User: The target is a LysR family transcriptional regulator from Bacteroidota.

Target sequence: MGSKLLSEEIKFNYKIWLSTADDKGILGDGKWQILKAIEEHGSLVAATKALGITYRRTWGDLKKIEEMVGFAILDKERGGKDGGKSSLTPEGKRLVEAFDQFHIKMDQHMEAAFIEFRRMVNTRK

Starting nanobody, numbered sequentially: QVQLQESGGGLVQAGSSLRLACAATGSTSNISVMGWYRQAPGKQRGMVAIISKSGSTLYADSVKGRFTISRDNAKNTVYLQMNSLKPEDTATYYCHATDYKYRYGGYDRERYWGQGTQVTVSS

Predicted complex (target, then binder):
Amino acid sequence: MGSKLLSEEIKFNYKIWLSTADDKGILGDGKWQILKAIEEHGSLVAATKALGITYRRTWGDLKKIEEMVGFAILDKERGGKDGGKSSLTPEGKRLVEAFDQFHIKMDQHMEAAFIEFRRMVNTRK
Amino acid sequence: QVQLQESGGGLVQAGSSLRLACAATGSTSNISVMGWYRQAPGKQRGMVAIISKSGSTLYADSVKGRFTISRDNAKNTVYLQMNSLKPEDTATYYCHATDYKYRYGGYDRERYWGQGTQVTVSS
Repeated sequence: MGSKLLSEEIKFNYKIWLSTADDKGILGDGKWQILKAIEEHGSLVAATKALGITYRRTWGDLKKIEEMVGFAILDKERGGKDGGKSSLTPEGKRLVEAFDQFHIKMDQHMEAAFIEFRRMVNTRK
Repeated sequence: QVQLQESGGGLVQAGSSLRLACAATGSTSNISVMGWYRQAPGKQRGMVAIISKSGSTLYADSVKGRFTISRDNAKNTVYLQMNSLKPEDTATYYCHATDYKYRYGGYDRERYWGQGTQVTVSS
């Protein structure tokens, strides 16, 4: 075995996002994590509190996503009136689950690709 | 920082079962994906099974129907139930975890590996 140029301490990173054909961003890693937090915590306000992000900006961003994908992701308020009790629609849950599977599959492929990249760099010859 | 500790490996006969466990400790609040990779001598490390916090799973074709991944989110522990073991399952099994940390401008992925546990399946 030759010496290793890339140590095991070196990690790689990447980002995933969906965009329109003219490169307007729709949904990426950040919004995906927010939607998962809404599902986990039961409401937008609880999710933004748990993540330490601002409610108003997040709500606005999610509404823009709804406009771009053409379906509601957040339920309308059903009874509470503090504005932050919205939860995911069935369509929103499906989107989160599908994007979750997309991320899992991409993580596997990216790990496989990085393992090969490290091998190629660390191989003398 | 996250530390991963595997357990449950060993030497077994073909057809036997083993259960691996991997516990995550440290700053574990946002571990979104956990799972298992394996590496046999002379081969590259490959995915065996992974599971998200919400329970979504992905398996390598070679282990479908025989292996089951599960996760205890409260303990930040992932398990791999390995049934009907074959000699070709012999490998070092590595725990893997992906943590998503929020920063302004998005989430960064941090990925962690355990030191590995040996599984040897004799014919």

Reply: All structures and outcomes here are computed predictions, with no measurements behind them.

User: In the binder's CDR3, Arg109 pairs with target Asp29 and hydrogen-bonds to Tyr14 and His103, while Arg111 holds target Phe12 and Glu111. Is binding gained or reduced with Arg109His and Arg111Tyr?

Reply: Reduced, by prediction. The candidate has no reliable pose, perhaps because two salt bridges go at once.

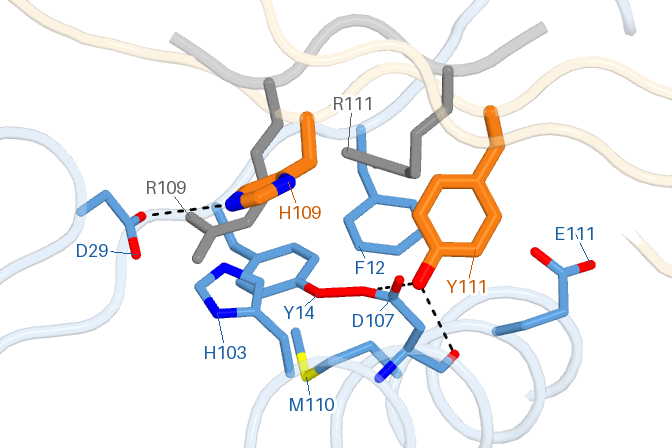
Arg109His and Arg111Tyr near target Phe12, Tyr14, Asp29 and Glu111, with old side chains gray, new ones orange and target residues blue. These views use one predicted model apiece and draw its polar contacts as dashes; some don't hold up in repeat predictions, and the text doesn't count them.

User: Binder Thr57, in CDR2, only grazes target Gln101. Good or bad for binding: Thr57Asn with Arg109Tyr?

Reply: Bad, the prediction says, and the placement is uncertain. Tyrosine cannot replace arginine's charge beside target Asp29, which may explain it.

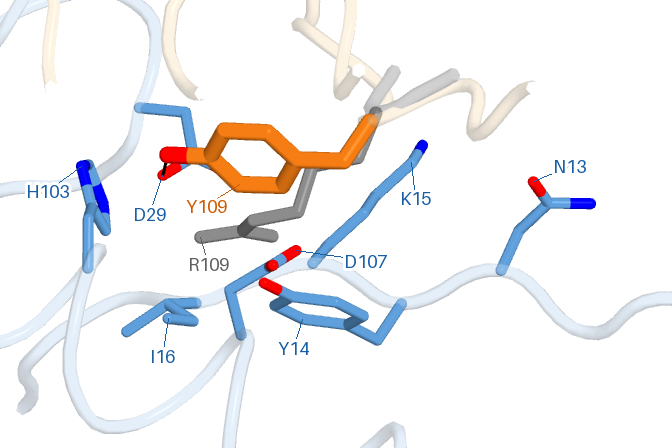
Arg109Tyr near target Tyr14, Asp29 and His103.

User: Binder Ser52 hydrogen-bonds to target Asp100 and touches Ile104; binder Tyr102 rests on target Ile53. Suppose Ser52Arg and Tyr102Leu are present. Is this a poorer binder?

Reply: Yes, a poorer one as modelled, with no settled pose. Arginine may crowd the serine's site, or the aromatic ring may be missed.

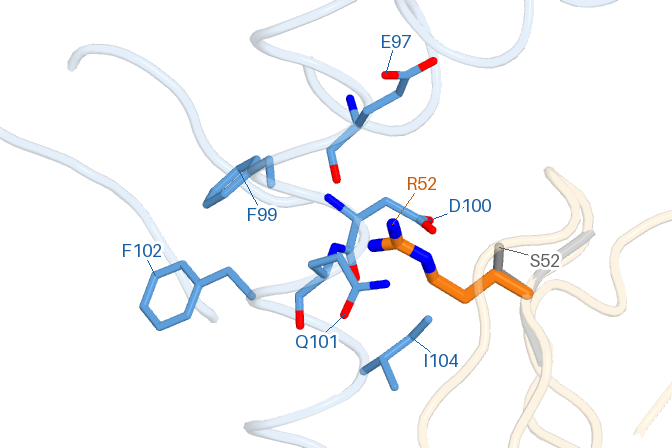
Ser52Arg laid onto the parent's pose, near target Asp100 and Ile104.

User: Binder Ile50 lies against target Ile104. Is binding gained or reduced with Ile50Tyr and Arg109Leu?

Reply: Predicted binding is reduced, so the starting design remains the parent. The new contacts are unclear, but leucine cannot make arginine's polar bonds, and tyrosine may be too bulky.

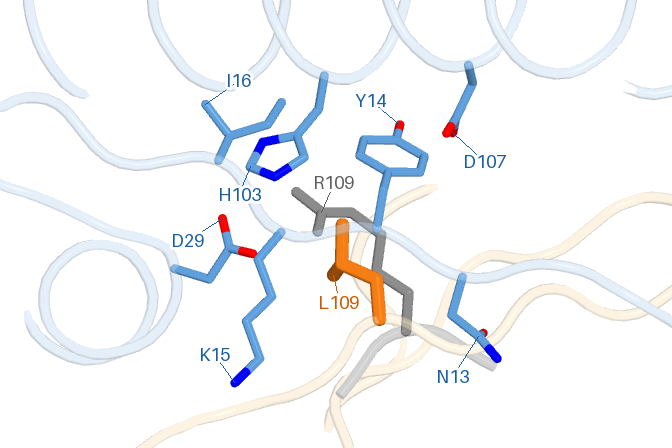
Arg109Leu near target Tyr14, Asp29 and His103.

User: Binder Ser54 just brushes target Asp100, and binder Tyr107 lies on target Gly30 and Gln33. Good or bad for binding: Ser54Arg with Tyr107Leu?

Reply: Good, by prediction, and this becomes the parent. Arg54 forms salt bridges with target Glu39 and Glu97 and touches Lys36, Val96 and Asp100; Leu107 meets target Asp29. A long positive side chain plausibly suits that acidic patch, though neither change appears alone.

The pose also shifts. Binder Tyr102 reaches target Gln33 and Lys36, and the binder's Gly105 backbone bonds to target Lys15. Binder Tyr37, Gln44 and Ser52 lose contact with target Glu111, Glu116 and Ile104, respectively.

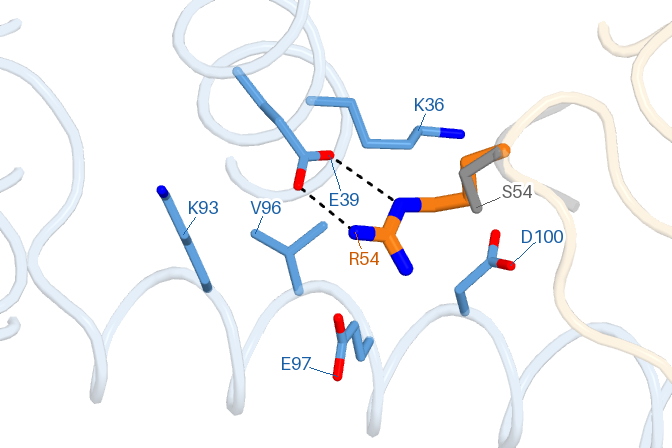
Ser54Arg near target Glu39, Glu97 and Asp100.

User: Binder Ser56 hydrogen-bonds to target Asp100, and binder Asp108 touches target Asn13. Suppose Ser56Asp and Asp108Pro are present. Does binding suffer?

Reply: Yes, it is predicted to be far poorer, with no dependable pose. The new aspartate may repel target Asp100, and proline may distort CDR3.

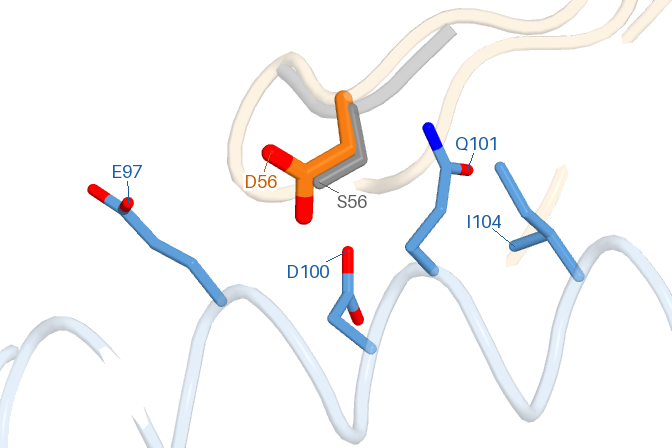
Ser56Asp laid onto the parent's pose, near target Asp100 and Gln101.

User: The binder's Thr57 backbone now bonds to target Gln101, and Leu107 touches target Asp29. Is binding gained or reduced with Thr57Ile and Leu107His?

Reply: Reduced, as computed, so the parent stays. The pose is too uncertain for contacts to explain why.

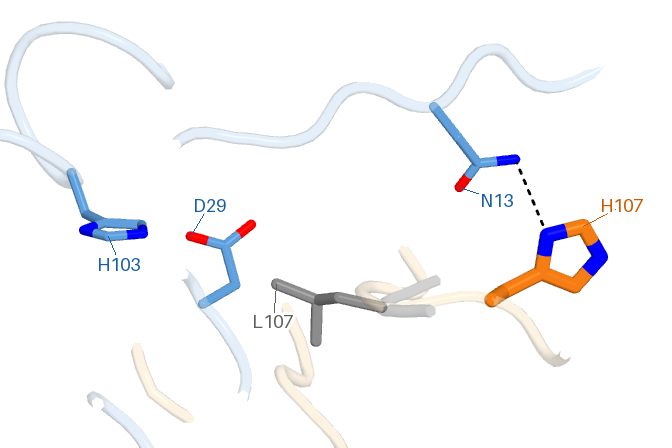
Leu107His near target Asn13, Asp29 and His103.

User: Binder Tyr100 leans on target Trp32 and hydrogen-bonds to target Asp107. Good or bad for binding: Tyr100Asp?

Reply: Bad, in the prediction, and no clear pose emerges. This lone change probably costs aromatic packing while bringing two acids together.

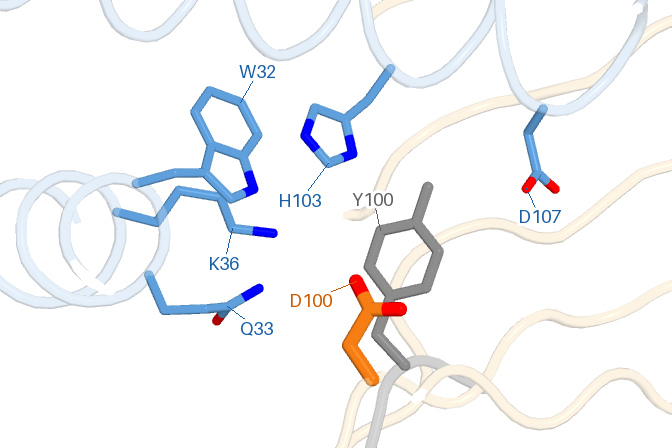
Tyr100Asp near target Trp32 and Asp107.

User: Binder Thr57 and Gly105 bond through their backbones to target Gln101 and Lys15. Suppose Thr57Ile and Gly105Arg are present. Is this a poorer binder?

Reply: No, a better one as modelled, and both carry forward. The backbone bonds persist, and binder Gln44 regains its hydrogen bond to target Glu116. Neither new side chain adds a contact that explains the gain. Ile57 is tolerated here, hinting that His107 is the earlier candidate's liability.

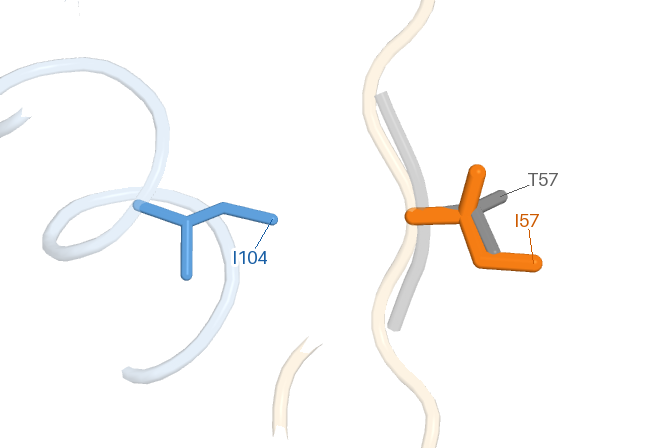
Thr57Ile near target Ile104.

User: Binder Ile50 touches target Ile104, while Arg111 bonds to the target's Phe12 backbone and pairs with its Glu111. Is binding gained or reduced with Ile50Gln and Arg111His?

Reply: Greatly reduced, by prediction, with no trustworthy placement. Losing a hydrophobic contact and a salt bridge together is a likely reason.

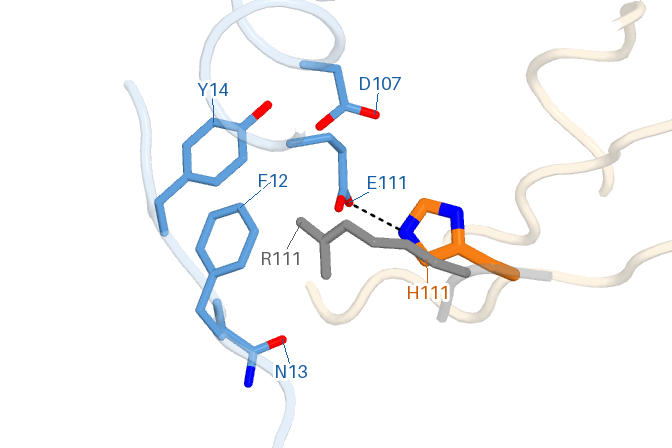
Arg111His near target Phe12 and Glu111.

User: Binder Arg54 pairs with target Glu39, bonds to the Lys93 backbone and touches Val96, Glu97 and Asp100. Binder Tyr102 touches target Asp29 and Gln33 and bonds to Lys36. Good or bad for binding: Arg54Tyr with Tyr102Asn?

Reply: Very bad, as computed. Tyr54 only skims target Asp100, and Asn102 scarcely reaches target Gln33. Binder Lys53 gains a salt bridge to target Glu40, and binder Ser56 and Leu107 meet target Gln101 and Gln33, but these apparently cannot replace what is lost.

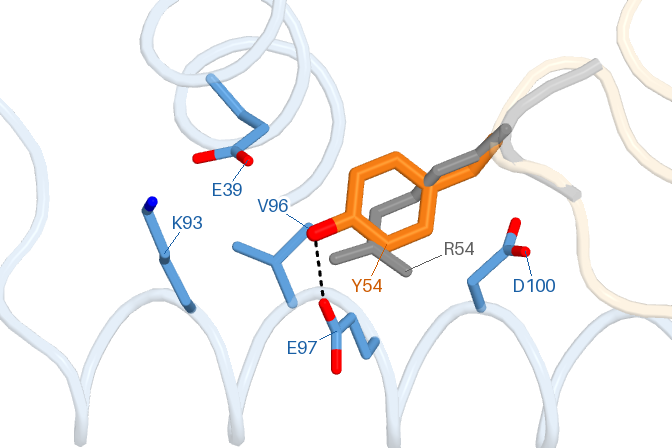
Arg54Tyr near target Glu39, Glu97 and Asp100.

User: Binder Glu110 hardly contacts target Lys11. Suppose Glu110Tyr is present with Tyr102Leu. Is this a poorer binder?

Reply: Yes, a far poorer one by prediction, and its pose is unresolved. Leucine cannot keep the hydrogen bond to target Lys36. Each candidate replacing Tyr102 fares worse, suggesting it matters, though another change always accompanies it.

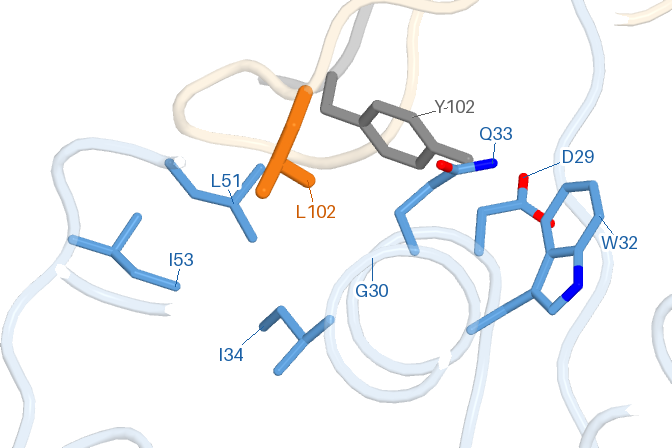
Tyr102Leu near target Asp29, Gln33 and Ile53.

User: Binder Leu58 sits against target Gln108, and Arg111 still holds target Phe12 and Glu111. Is binding gained or reduced with Leu58Asn and Arg111Asn?

Reply: Sharply reduced, as modelled, without a reliable pose. Asparagine probably supplies neither leucine's nonpolar surface nor arginine's reach and charge.

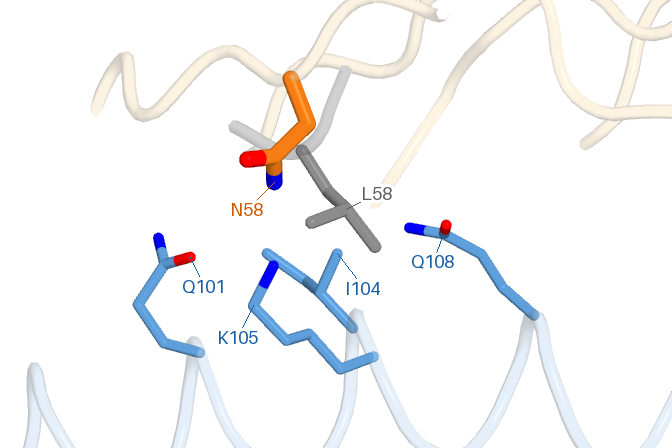
Leu58Asn near target Ile104, Lys105 and Gln108.

User: Binder Ser52 still hydrogen-bonds to target Asp100. Good or bad for binding: Ser52Asp?

Reply: Very bad, the prediction says, and the parent stands. The placement is uncertain, but a carboxylate facing target Asp100 is likely to be repelled.

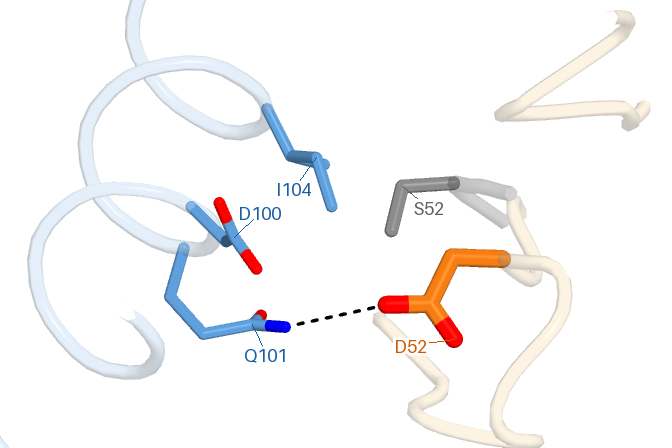
Ser52Asp near target Asp100, Gln101 and Ile104.

User: Binder Ser56 also bonds to target Asp100, while Thr98 in CDR3 has no lasting contact. Suppose Ser56Ala and Thr98Leu are present. Does binding suffer?

Reply: No, it is predicted to improve, making this the parent. Ala56 nestles against target Asp100, Gln101 and Ile104, and Leu98 reaches target Asp107. The hydrogen bonds from binder positions 52 and 56 go, as does Arg54's packing against target Val96 and Glu97. The new packing may outweigh those losses, though the credit cannot be divided.

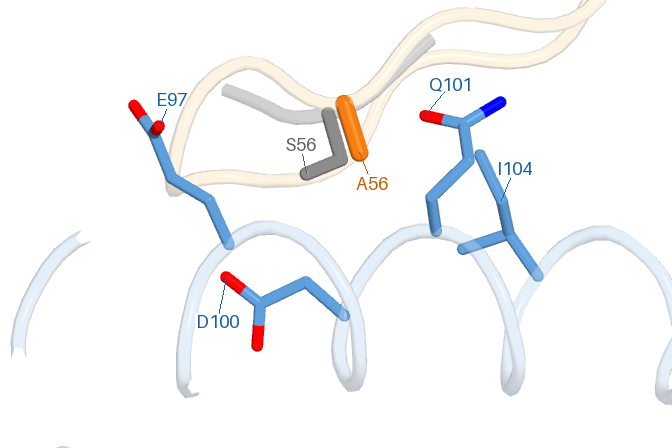
Ser56Ala near target Asp100, Gln101 and Ile104.

User: Binder Asp108 now hydrogen-bonds to target Asn13. Is binding gained or reduced with Asp108Glu?

Reply: Gained, by prediction, and the change is kept. Glu108 lies against target Asn13 and forms a salt bridge with target Lys11. The extra methylene probably brings the same charge within reach.

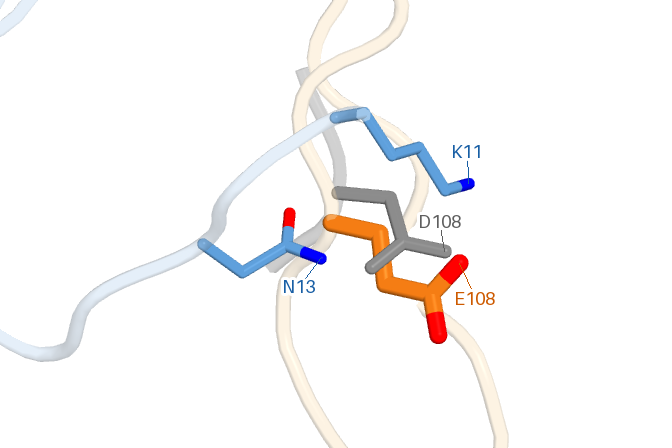
Asp108Glu near target Lys11 and Asn13.

User: Which design is best overall?

Reply: The one carrying Ser54Arg, Ser56Ala, Thr57Ile, Thr98Leu, Gly105Arg, Tyr107Leu and Asp108Glu. It is predicted to bind far better than the start, with a confidently modelled interface.

Its sequence: QVQLQESGGGLVQAGSSLRLACAATGSTSNISVMGWYRQAPGKQRGMVAIISKRGAILYADSVKGRFTISRDNAKNTVYLQMNSLKPEDTATYYCHALDYKYRYRGLERERYWGQGTQVTVSS

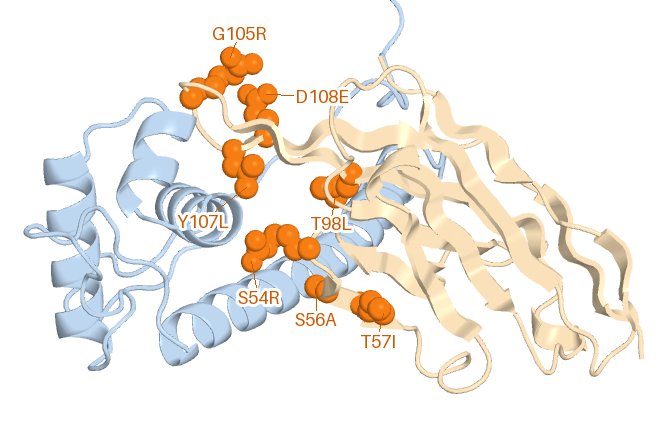
The final complex, target pale blue and binder pale orange, with changed side chains as orange spheres.

User: What does this target want from a binder?

Reply: The predictions favor long positive side chains facing its acids: binder Arg54 at target Glu39 and Asp100, Arg109 at target Asp107, and Arg111 at target Glu111. The latter two also bond to the target backbone at Tyr14 and Phe12. Target Lys11 suits an acid with the reach of binder Glu108.

They also favor tyrosines at binder 100 and 102, which cover target Trp32 and Gln33 while hydrogen-bonding nearby. Nonpolar binder Ile50, Ala56, Leu58 and Leu98 line the target helix from Asp100 to Gln108.

They disfavor aspartate at binder 52 and 100, and probably 56, where it faces target acids. Replacing Arg54, Tyr102, Arg109 or Arg111 also looks costly, although that evidence comes only from paired changes.